A surface crowded with charged side chains poses a chemical problem: a binder has to reach the nonpolar groups among them without stripping water from charges that it cannot pair. The site considered here, on transcription elongation factor GreA from Candidatus Hepatoplasma crinochetorum, is such a surface, and the binder is a helical miniprotein of 64 residues. Every interface described is a computed model, and every effect on binding is predicted from those models rather than measured.

Target sequence: MNKKREDLNVGKDMTGEKILLTKSGYEDKKNRLKELVNIIRPQILKELKAAREQGDLSENADYDTAKNKQAKIESEIFELEDILSKVKIVDIKKSNNIQLGSIVEYQKKGERGNRKVQIVGSIEANSLLNLPQIGNDSPFAKSLLNHKKGDVVTVITPIGNYEIKIISVKN

Starting binder sequence: MDEIERLLAEMPRLEDPEELREVYQRTFELLEERGEDSPARKKEVLNRYLAAHDAILEREAARQ

At the start, the binder's second helix faces target Glu81, Asp82 and Ser85. Its third helix runs from target Asn38, past Lys34, Lys30 and Tyr26, to Ile89 on a strand. Each mutant is made from, and compared with, the working design, meaning the best design so far.

When p.Arg21Gln + p.Phe28Ile + p.Leu50His is modelled, the complex is greatly destabilized. In the working design, binder Arg21 forms a salt bridge with target Asp82, Phe28 rests against target Arg41, and Leu50 lies along target Lys30 and Lys34. The mutant cannot be placed reliably. Losing the charge pair or putting a polar ring against the lysines' hydrocarbon stems could each be costly, and the starting design is retained.

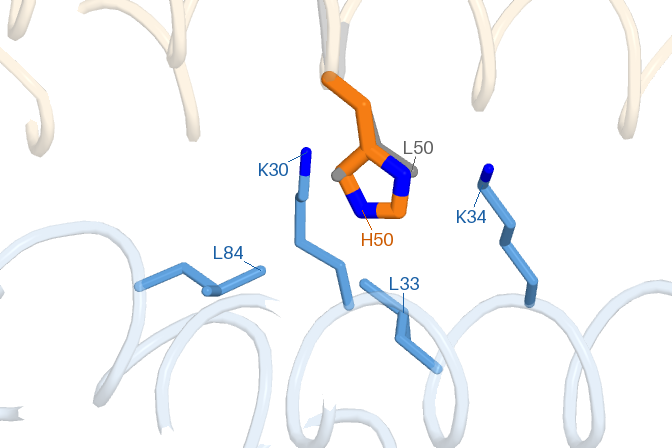
The p.Leu50His change overlaid on the earlier pose, with the old side chain gray, the new one orange, and target Lys30, Leu33, Lys34 and Leu84 blue. Here and below, any dashes link polar atoms that lie close in one sampled model; the description keeps to bonds found in a majority of the models.

The p.Gln25Met + p.Leu46Ile mutant is predicted to bind far less strongly than the working design and is dropped. Binder Gln25 hydrogen bonds to target Glu81, which methionine cannot do in the same way. Binder Leu46 fits against target Leu33, Lys34 and Val37, where isoleucine's earlier branch may fit less well. Both explanations are inferences, since the mutant's position is uncertain.

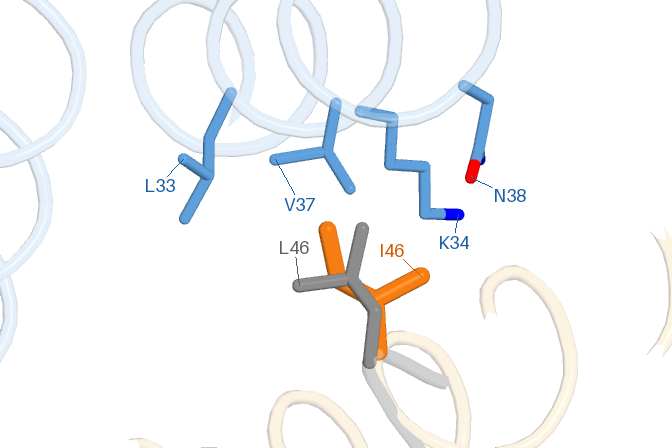
The p.Leu46Ile change beside target Leu33, Lys34, Val37 and Asn38.

For p.His53Met + p.Ala61Leu, the model expects binding to rise. On the third helix, binder His53 hydrogen bonds to target Tyr26 and the backbone of Leu84, whereas methionine only grazes these residues and Val87. Binder Leu61 reaches target Ile89, where alanine has no lasting contact, and binder Leu57 gains target Val87. Wider nonpolar coverage of the strand may outweigh the lost hydrogen bonds. Both changes enter the working design.

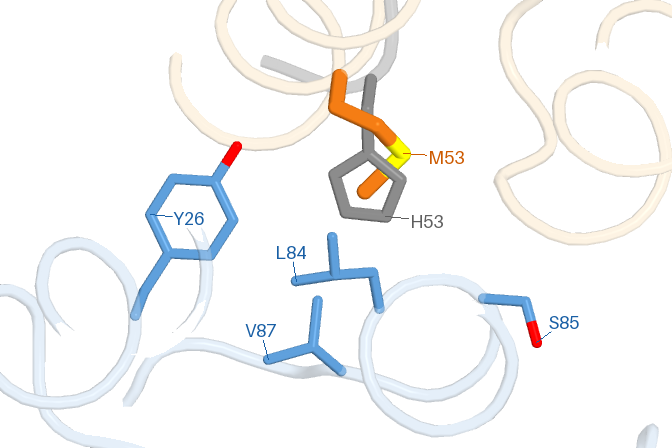
The p.His53Met change among target Tyr26, Leu84, Ser85 and Val87.

Modelling p.Leu46Phe + p.Asp54Glu destabilizes the complex. Binder Asp54 ordinarily hydrogen bonds to target Tyr26 and pairs with Lys30, but this mutant sits elsewhere: its Glu54 meets target Leu48, Arg52, Tyr63 and Lys67, and its Phe46 meets target Ala71 and Glu74. The move suggests that one or both larger side chains suit the original site poorly. Neither is kept.

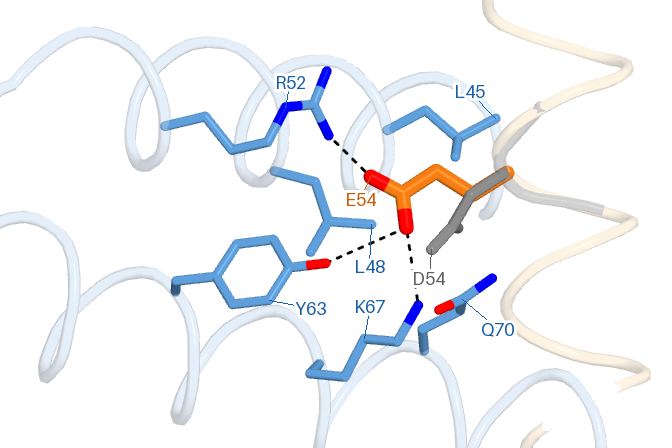
The p.Asp54Glu change, with the old binder overlaid on the new pose, near target Leu48, Arg52, Tyr63 and Lys67.

The p.Glu18Tyr + p.Met53Leu + p.Leu57Trp mutant is computed to bind less strongly than the working design. Binder Tyr18 only brushes target Lys12 and Ser85, loosening the glutamate's contact with that serine. Yet Leu53 settles against target Tyr26 and Leu84, Trp57 adds target Lys88 to the leucine's contacts, and binder Glu60 pairs with that lysine. These gains leave the decline largely unexplained, and the changes are discarded.

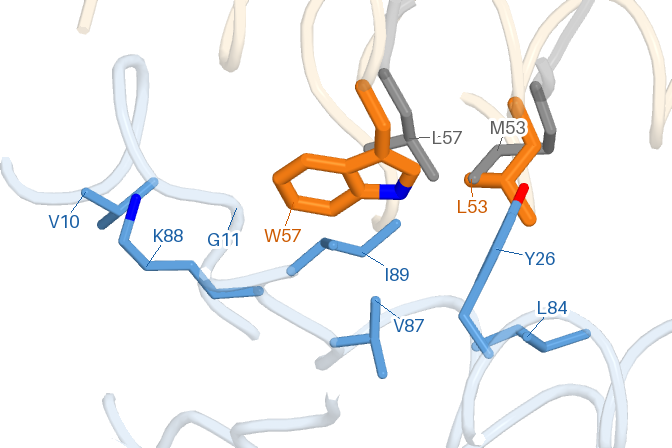
The p.Leu57Trp + p.Met53Leu changes against target Tyr26, Leu84, Val87, Lys88 and Ile89.

For p.Pro17Leu + p.Glu18Gln, binding is expected to rise. Early in the second helix, binder Leu17 keeps the proline's contact with target Ser85, while Gln18 turns a simple contact with that serine into a hydrogen bond. Binder Met53 sits more firmly against target Tyr26 and Leu84, although binder Leu46 loses target Leu33. Removing a negative charge near an acidic stretch of the target may also help. Both changes are carried forward.

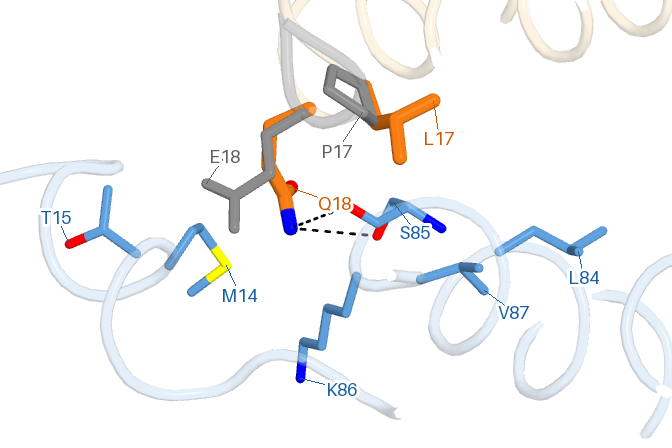
The p.Pro17Leu + p.Glu18Gln changes near target Met14, Leu84, Ser85 and Lys86.

When p.Met53His + p.Glu60Gln is modelled, the complex is destabilized. Binder His53 recovers its hydrogen bonds to target Tyr26 and the Leu84 backbone, binder Leu46 regains target Leu33, and Gln60 loses the glutamate's faint contact with target Val87. Histidine's bonds may not repay the cost of shedding its water, though that change is not isolated. The working design keeps Met53 and Glu60.

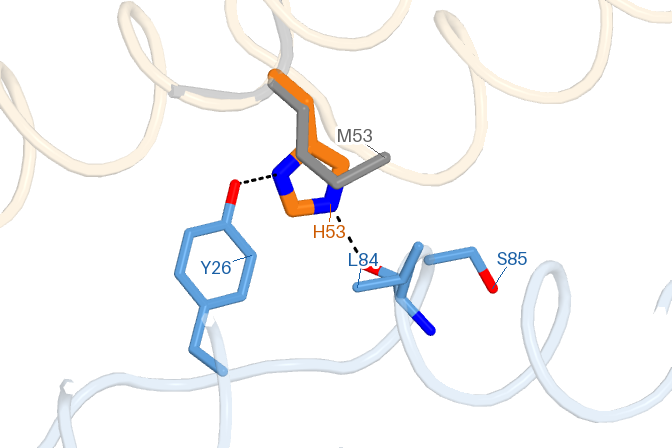
The p.Met53His change beside target Tyr26, Leu84 and Ser85.

The p.Gln18Glu + p.Glu19Arg + p.Glu60Arg mutant is predicted to bind about as strongly as the working design, which stays in place. Binder residue 18 trades its hydrogen bond to target Ser85 for plain contact, residue 19 has no steady partner in either form, and Arg60 approaches the like charge of target Lys18. The bond to the serine therefore seems dispensable, unless opposing effects cancel.

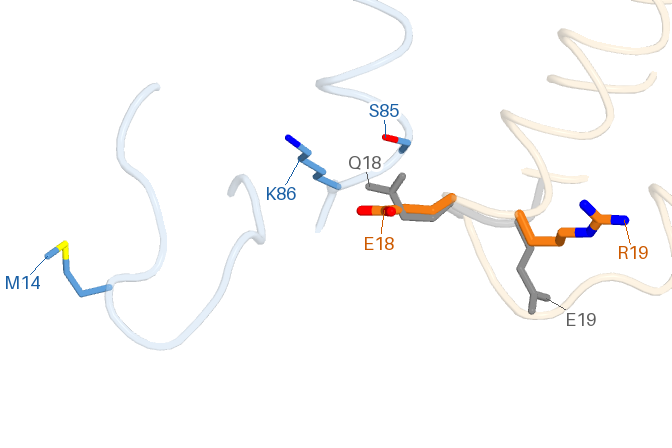
The p.Gln18Glu + p.Glu19Arg changes near target Met14, Ser85 and Lys86.

For p.Leu17Pro + p.Leu57Met + p.Leu61Arg, the model expects binding roughly to hold. Binder Pro17 still meets target Ser85, and Met57 covers target Tyr26, Val87 and Ile89 as leucine does. Binder Arg61 retains target Ile89 and forms a salt bridge with Asp91, but nears target Lys23 and loses a backbone hydrogen bond to Lys94. Gains and losses plausibly balance, and the working design is unchanged.

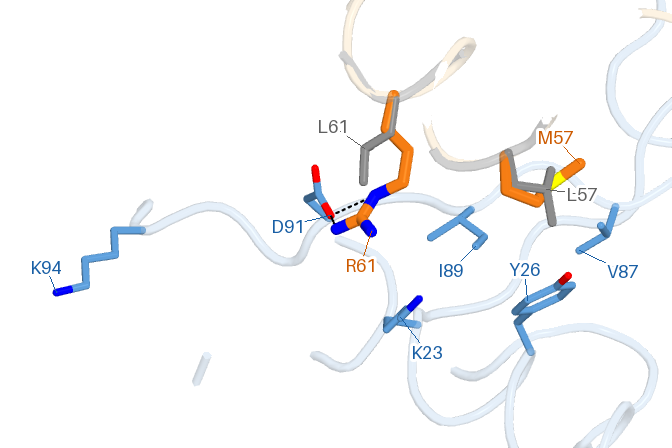
The p.Leu57Met + p.Leu61Arg changes with target Lys23, Tyr26, Val87, Ile89 and Asp91.

With p.Leu17Ser + p.Met53Val, the modelled complex is greatly destabilized. Binder Ser17 still touches target Ser85, but neighbouring Gln18 loses its hydrogen bond there. Binder Val53 reaches target Tyr26 and no longer Leu84. Valine is probably too short to span the two, and it also favors helices less than methionine does. Neither change is adopted.

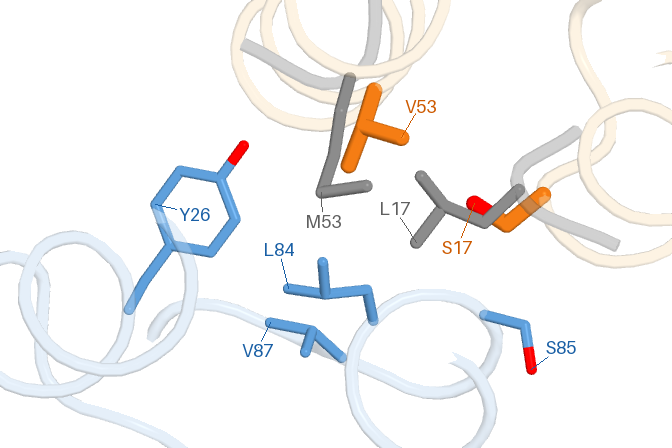
The p.Leu17Ser + p.Met53Val changes beside target Tyr26, Leu84, Ser85 and Val87.

The p.Arg21Ile + p.Met53Leu mutant is predicted to bind far less strongly and is set aside. No dependable arrangement emerges. Binder Arg21 normally lies across target Glu81, Asp82 and Ser85, and isoleucine has neither its reach nor its charge. Since binder Leu53 contacts both target Tyr26 and Leu84 in an earlier mutant, the missing arginine is the likelier cause.

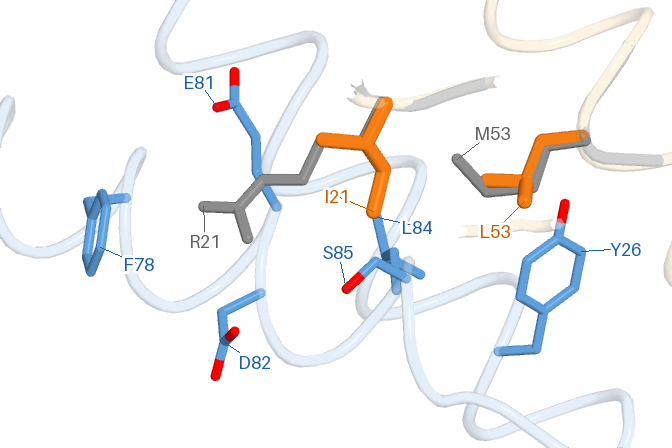
The p.Arg21Ile + p.Met53Leu changes overlaid on the earlier pose, with target Tyr26, Glu81, Asp82, Leu84 and Ser85.

For p.Met53Trp + p.Gln64Trp, binding is expected to fall steeply. Binder Met53 fits against target Tyr26 and Leu84, while the terminal Gln64 only skims target Lys88, Ile89 and Lys94. A rigid indole may be too bulky for the methionine's place, but the model cannot position this mutant well enough to tell. Both changes are rejected.

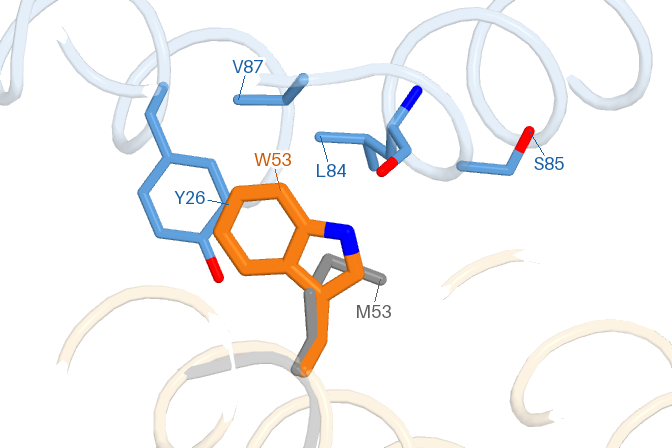
The p.Met53Trp change overlaid on the earlier pose, among target Tyr26, Leu84, Ser85 and Val87.

When p.Arg21Glu + p.Leu57Tyr is modelled, the complex is severely destabilized, and its geometry becomes uncertain. In the original arrangement, binder Glu21 would face target Glu81 and Asp82, replacing attraction with repulsion. Tyrosine would also bring a larger, partly polar ring to where binder Leu57 meets target Tyr26, Val87 and Ile89. Either could contribute, and neither is kept.

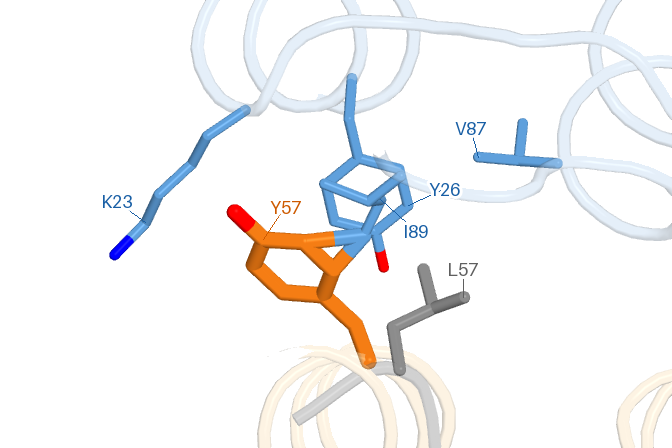
The p.Leu57Tyr change near target Lys23, Tyr26, Val87 and Ile89.

The p.Asp54Glu + p.Gln64Asn mutant is computed to bind far less strongly than the working design and is dropped. Binder Glu54 keeps the salt bridge to target Lys30 and stays near Glu27, but leans on target Tyr26 without the aspartate's hydrogen bond. Binder Asn64 gives up only glancing contacts. The extra methylene at position 54 may spoil the hydrogen bond's geometry even though charge is conserved.

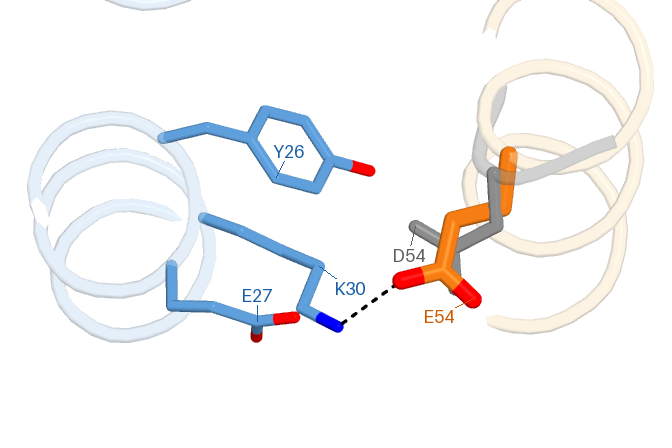
The p.Asp54Glu change facing target Tyr26, Glu27 and Lys30.

For p.Tyr24Gln + p.Ala62Lys, the model expects binding to fall sharply. Binder residue 24 grazes target Glu81 in either form, residue 62 has no steady target contact, and binder Arg21 loses its contact with that glutamate. These small differences do not account for so large a fall. The tyrosine may support the arginine or the binder's own fold, and the working design stands.

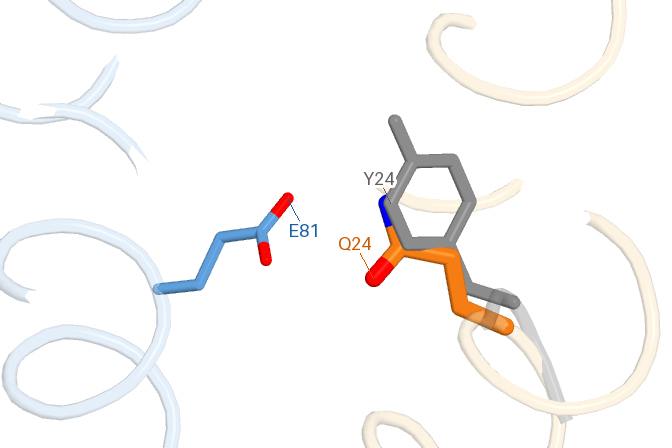
The p.Tyr24Gln change beside target Glu81.

Modelling p.Leu50Pro + p.Leu57Tyr greatly destabilizes the complex and leaves no trustworthy placement. Binder Leu50 normally covers target Lys30 and Lys34, and Leu57 links target Tyr26 to the strand. Proline lacks the backbone amide hydrogen needed in mid-helix and probably distorts the third helix, although the tyrosine may share the blame. Both changes are discarded.

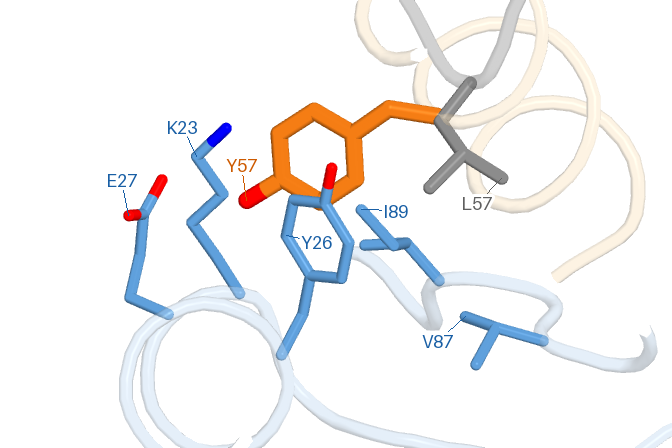
The p.Leu57Tyr change overlaid on the earlier pose, with target Lys23, Tyr26, Glu27, Val87 and Ile89.

The p.Lys42Gln + p.Lys43Ala + p.Glu60Ala mutant is predicted to bind more strongly than the working design. Binder Gln42 hydrogen bonds to target Arg41, where lysine has no steady partner. Binder Ala43 keeps only a trace of the contact with target Asn38, and Ala60 no longer grazes target Val87. Meanwhile binder Pro39 meets target Pro42, and binder Leu46 regains target Leu33. Less positive charge near the target's arginine may let this end of the helix settle closer. All three changes are carried forward.

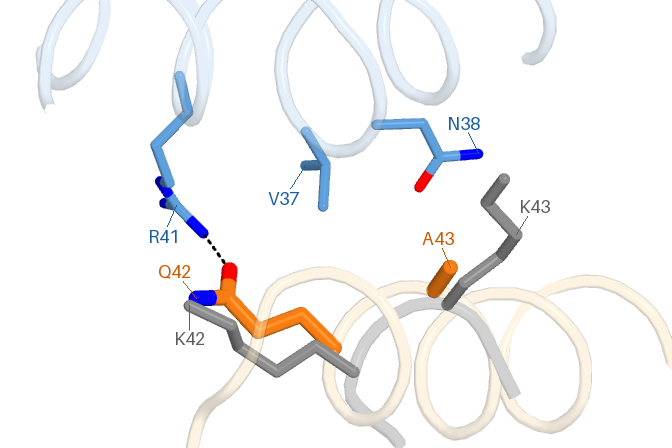
The p.Lys42Gln + p.Lys43Ala changes near target Val37, Asn38 and Arg41.

For p.Arg21Asn + p.Ala43Gln + p.Leu57Ala, binding is expected to fall far below that of the working design, which is retained. The mutant's placement is unresolved. Asparagine cannot reproduce the salt bridge to target Asp82, and alanine is too small to cover target Tyr26, Val87 and Ile89. Those losses probably matter more than the change at binder position 43, which only brushes target Asn38.

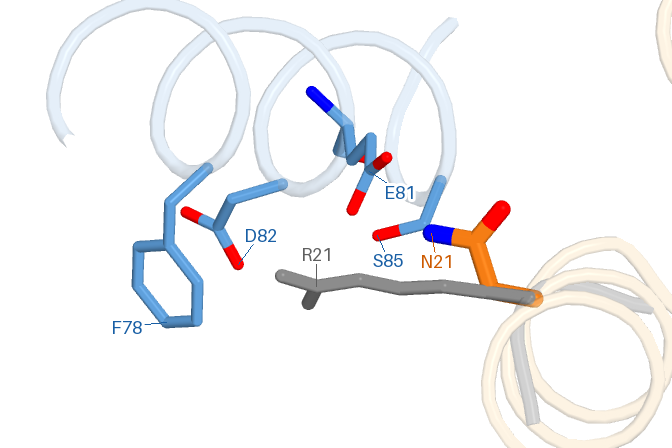
The p.Arg21Asn change overlaid on the earlier pose, with target Phe78, Glu81, Asp82 and Ser85.

When p.Phe28Thr + p.Asp54His is modelled, the complex is greatly destabilized and finds no clear arrangement. Histidine removes the binder carboxylate that engages target Tyr26 and Lys30. Binder Phe28 has only slight contact with target Arg41, though its ring might also support the fold. Neither change is kept.

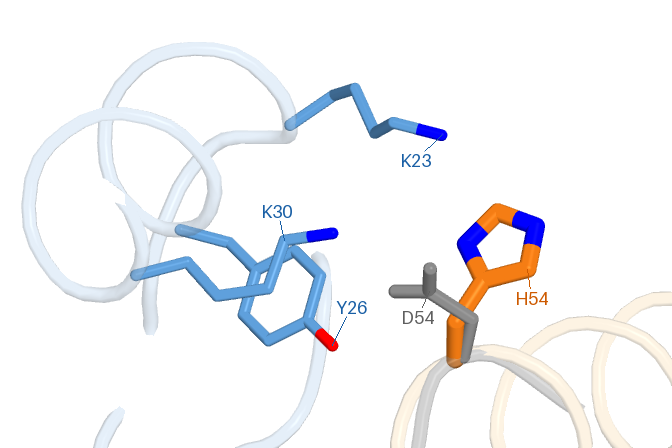
The p.Asp54His change overlaid on the earlier pose, with target Lys23, Tyr26 and Lys30.

The best design overall carries p.Pro17Leu + p.Glu18Gln + p.Lys42Gln + p.Lys43Ala + p.His53Met + p.Glu60Ala + p.Ala61Leu. It is predicted to bind far better than the starting design, and its interface is modelled with confidence.

Final binder sequence: MDEIERLLAEMPRLEDLQELREVYQRTFELLEERGEDSPARQAEVLNRYLAAMDAILERALARQ

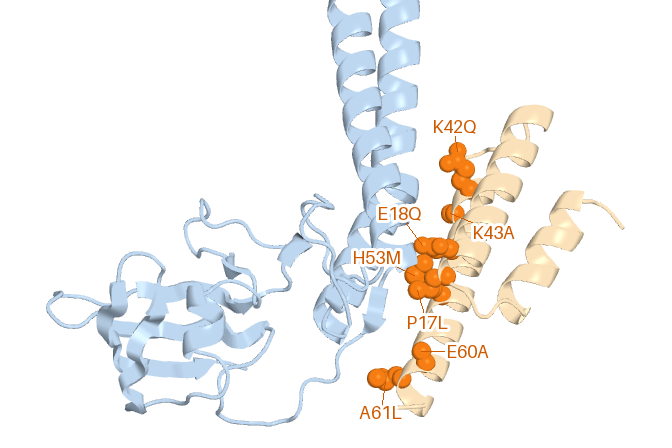
The whole final complex, with the target pale blue, the binder pale orange, and side chains that differ from the start as orange spheres.

The predictions favor a binder with a stripe of medium-sized nonpolar side chains and precisely placed charges beside it. The stripe consists of Leu46 against target Leu33, Lys34 and Val37, Leu50 along target Lys30 and Lys34, Met53 spanning target Tyr26 and Leu84, and Leu57, or perhaps methionine, over target Tyr26, Val87 and Ile89. The charges are binder Arg21, paired with target Asp82, and the short Asp54, engaging target Tyr26 and Lys30. At the edges, the predictions favor neutral residues near target Arg41, such as binder Gln42, and accept leucine or proline at binder position 17 against target Ser85.

They argue against replacing binder Arg21 or Asp54, even with glutamate for aspartate, and against aromatic rings, short or β-branched side chains, or proline within the stripe. Binder Tyr24 and Phe28 also seem worth keeping despite their light contacts. Because every mutant combines changes, these preferences are inferred from patterns across mutants, and none is established for a single residue.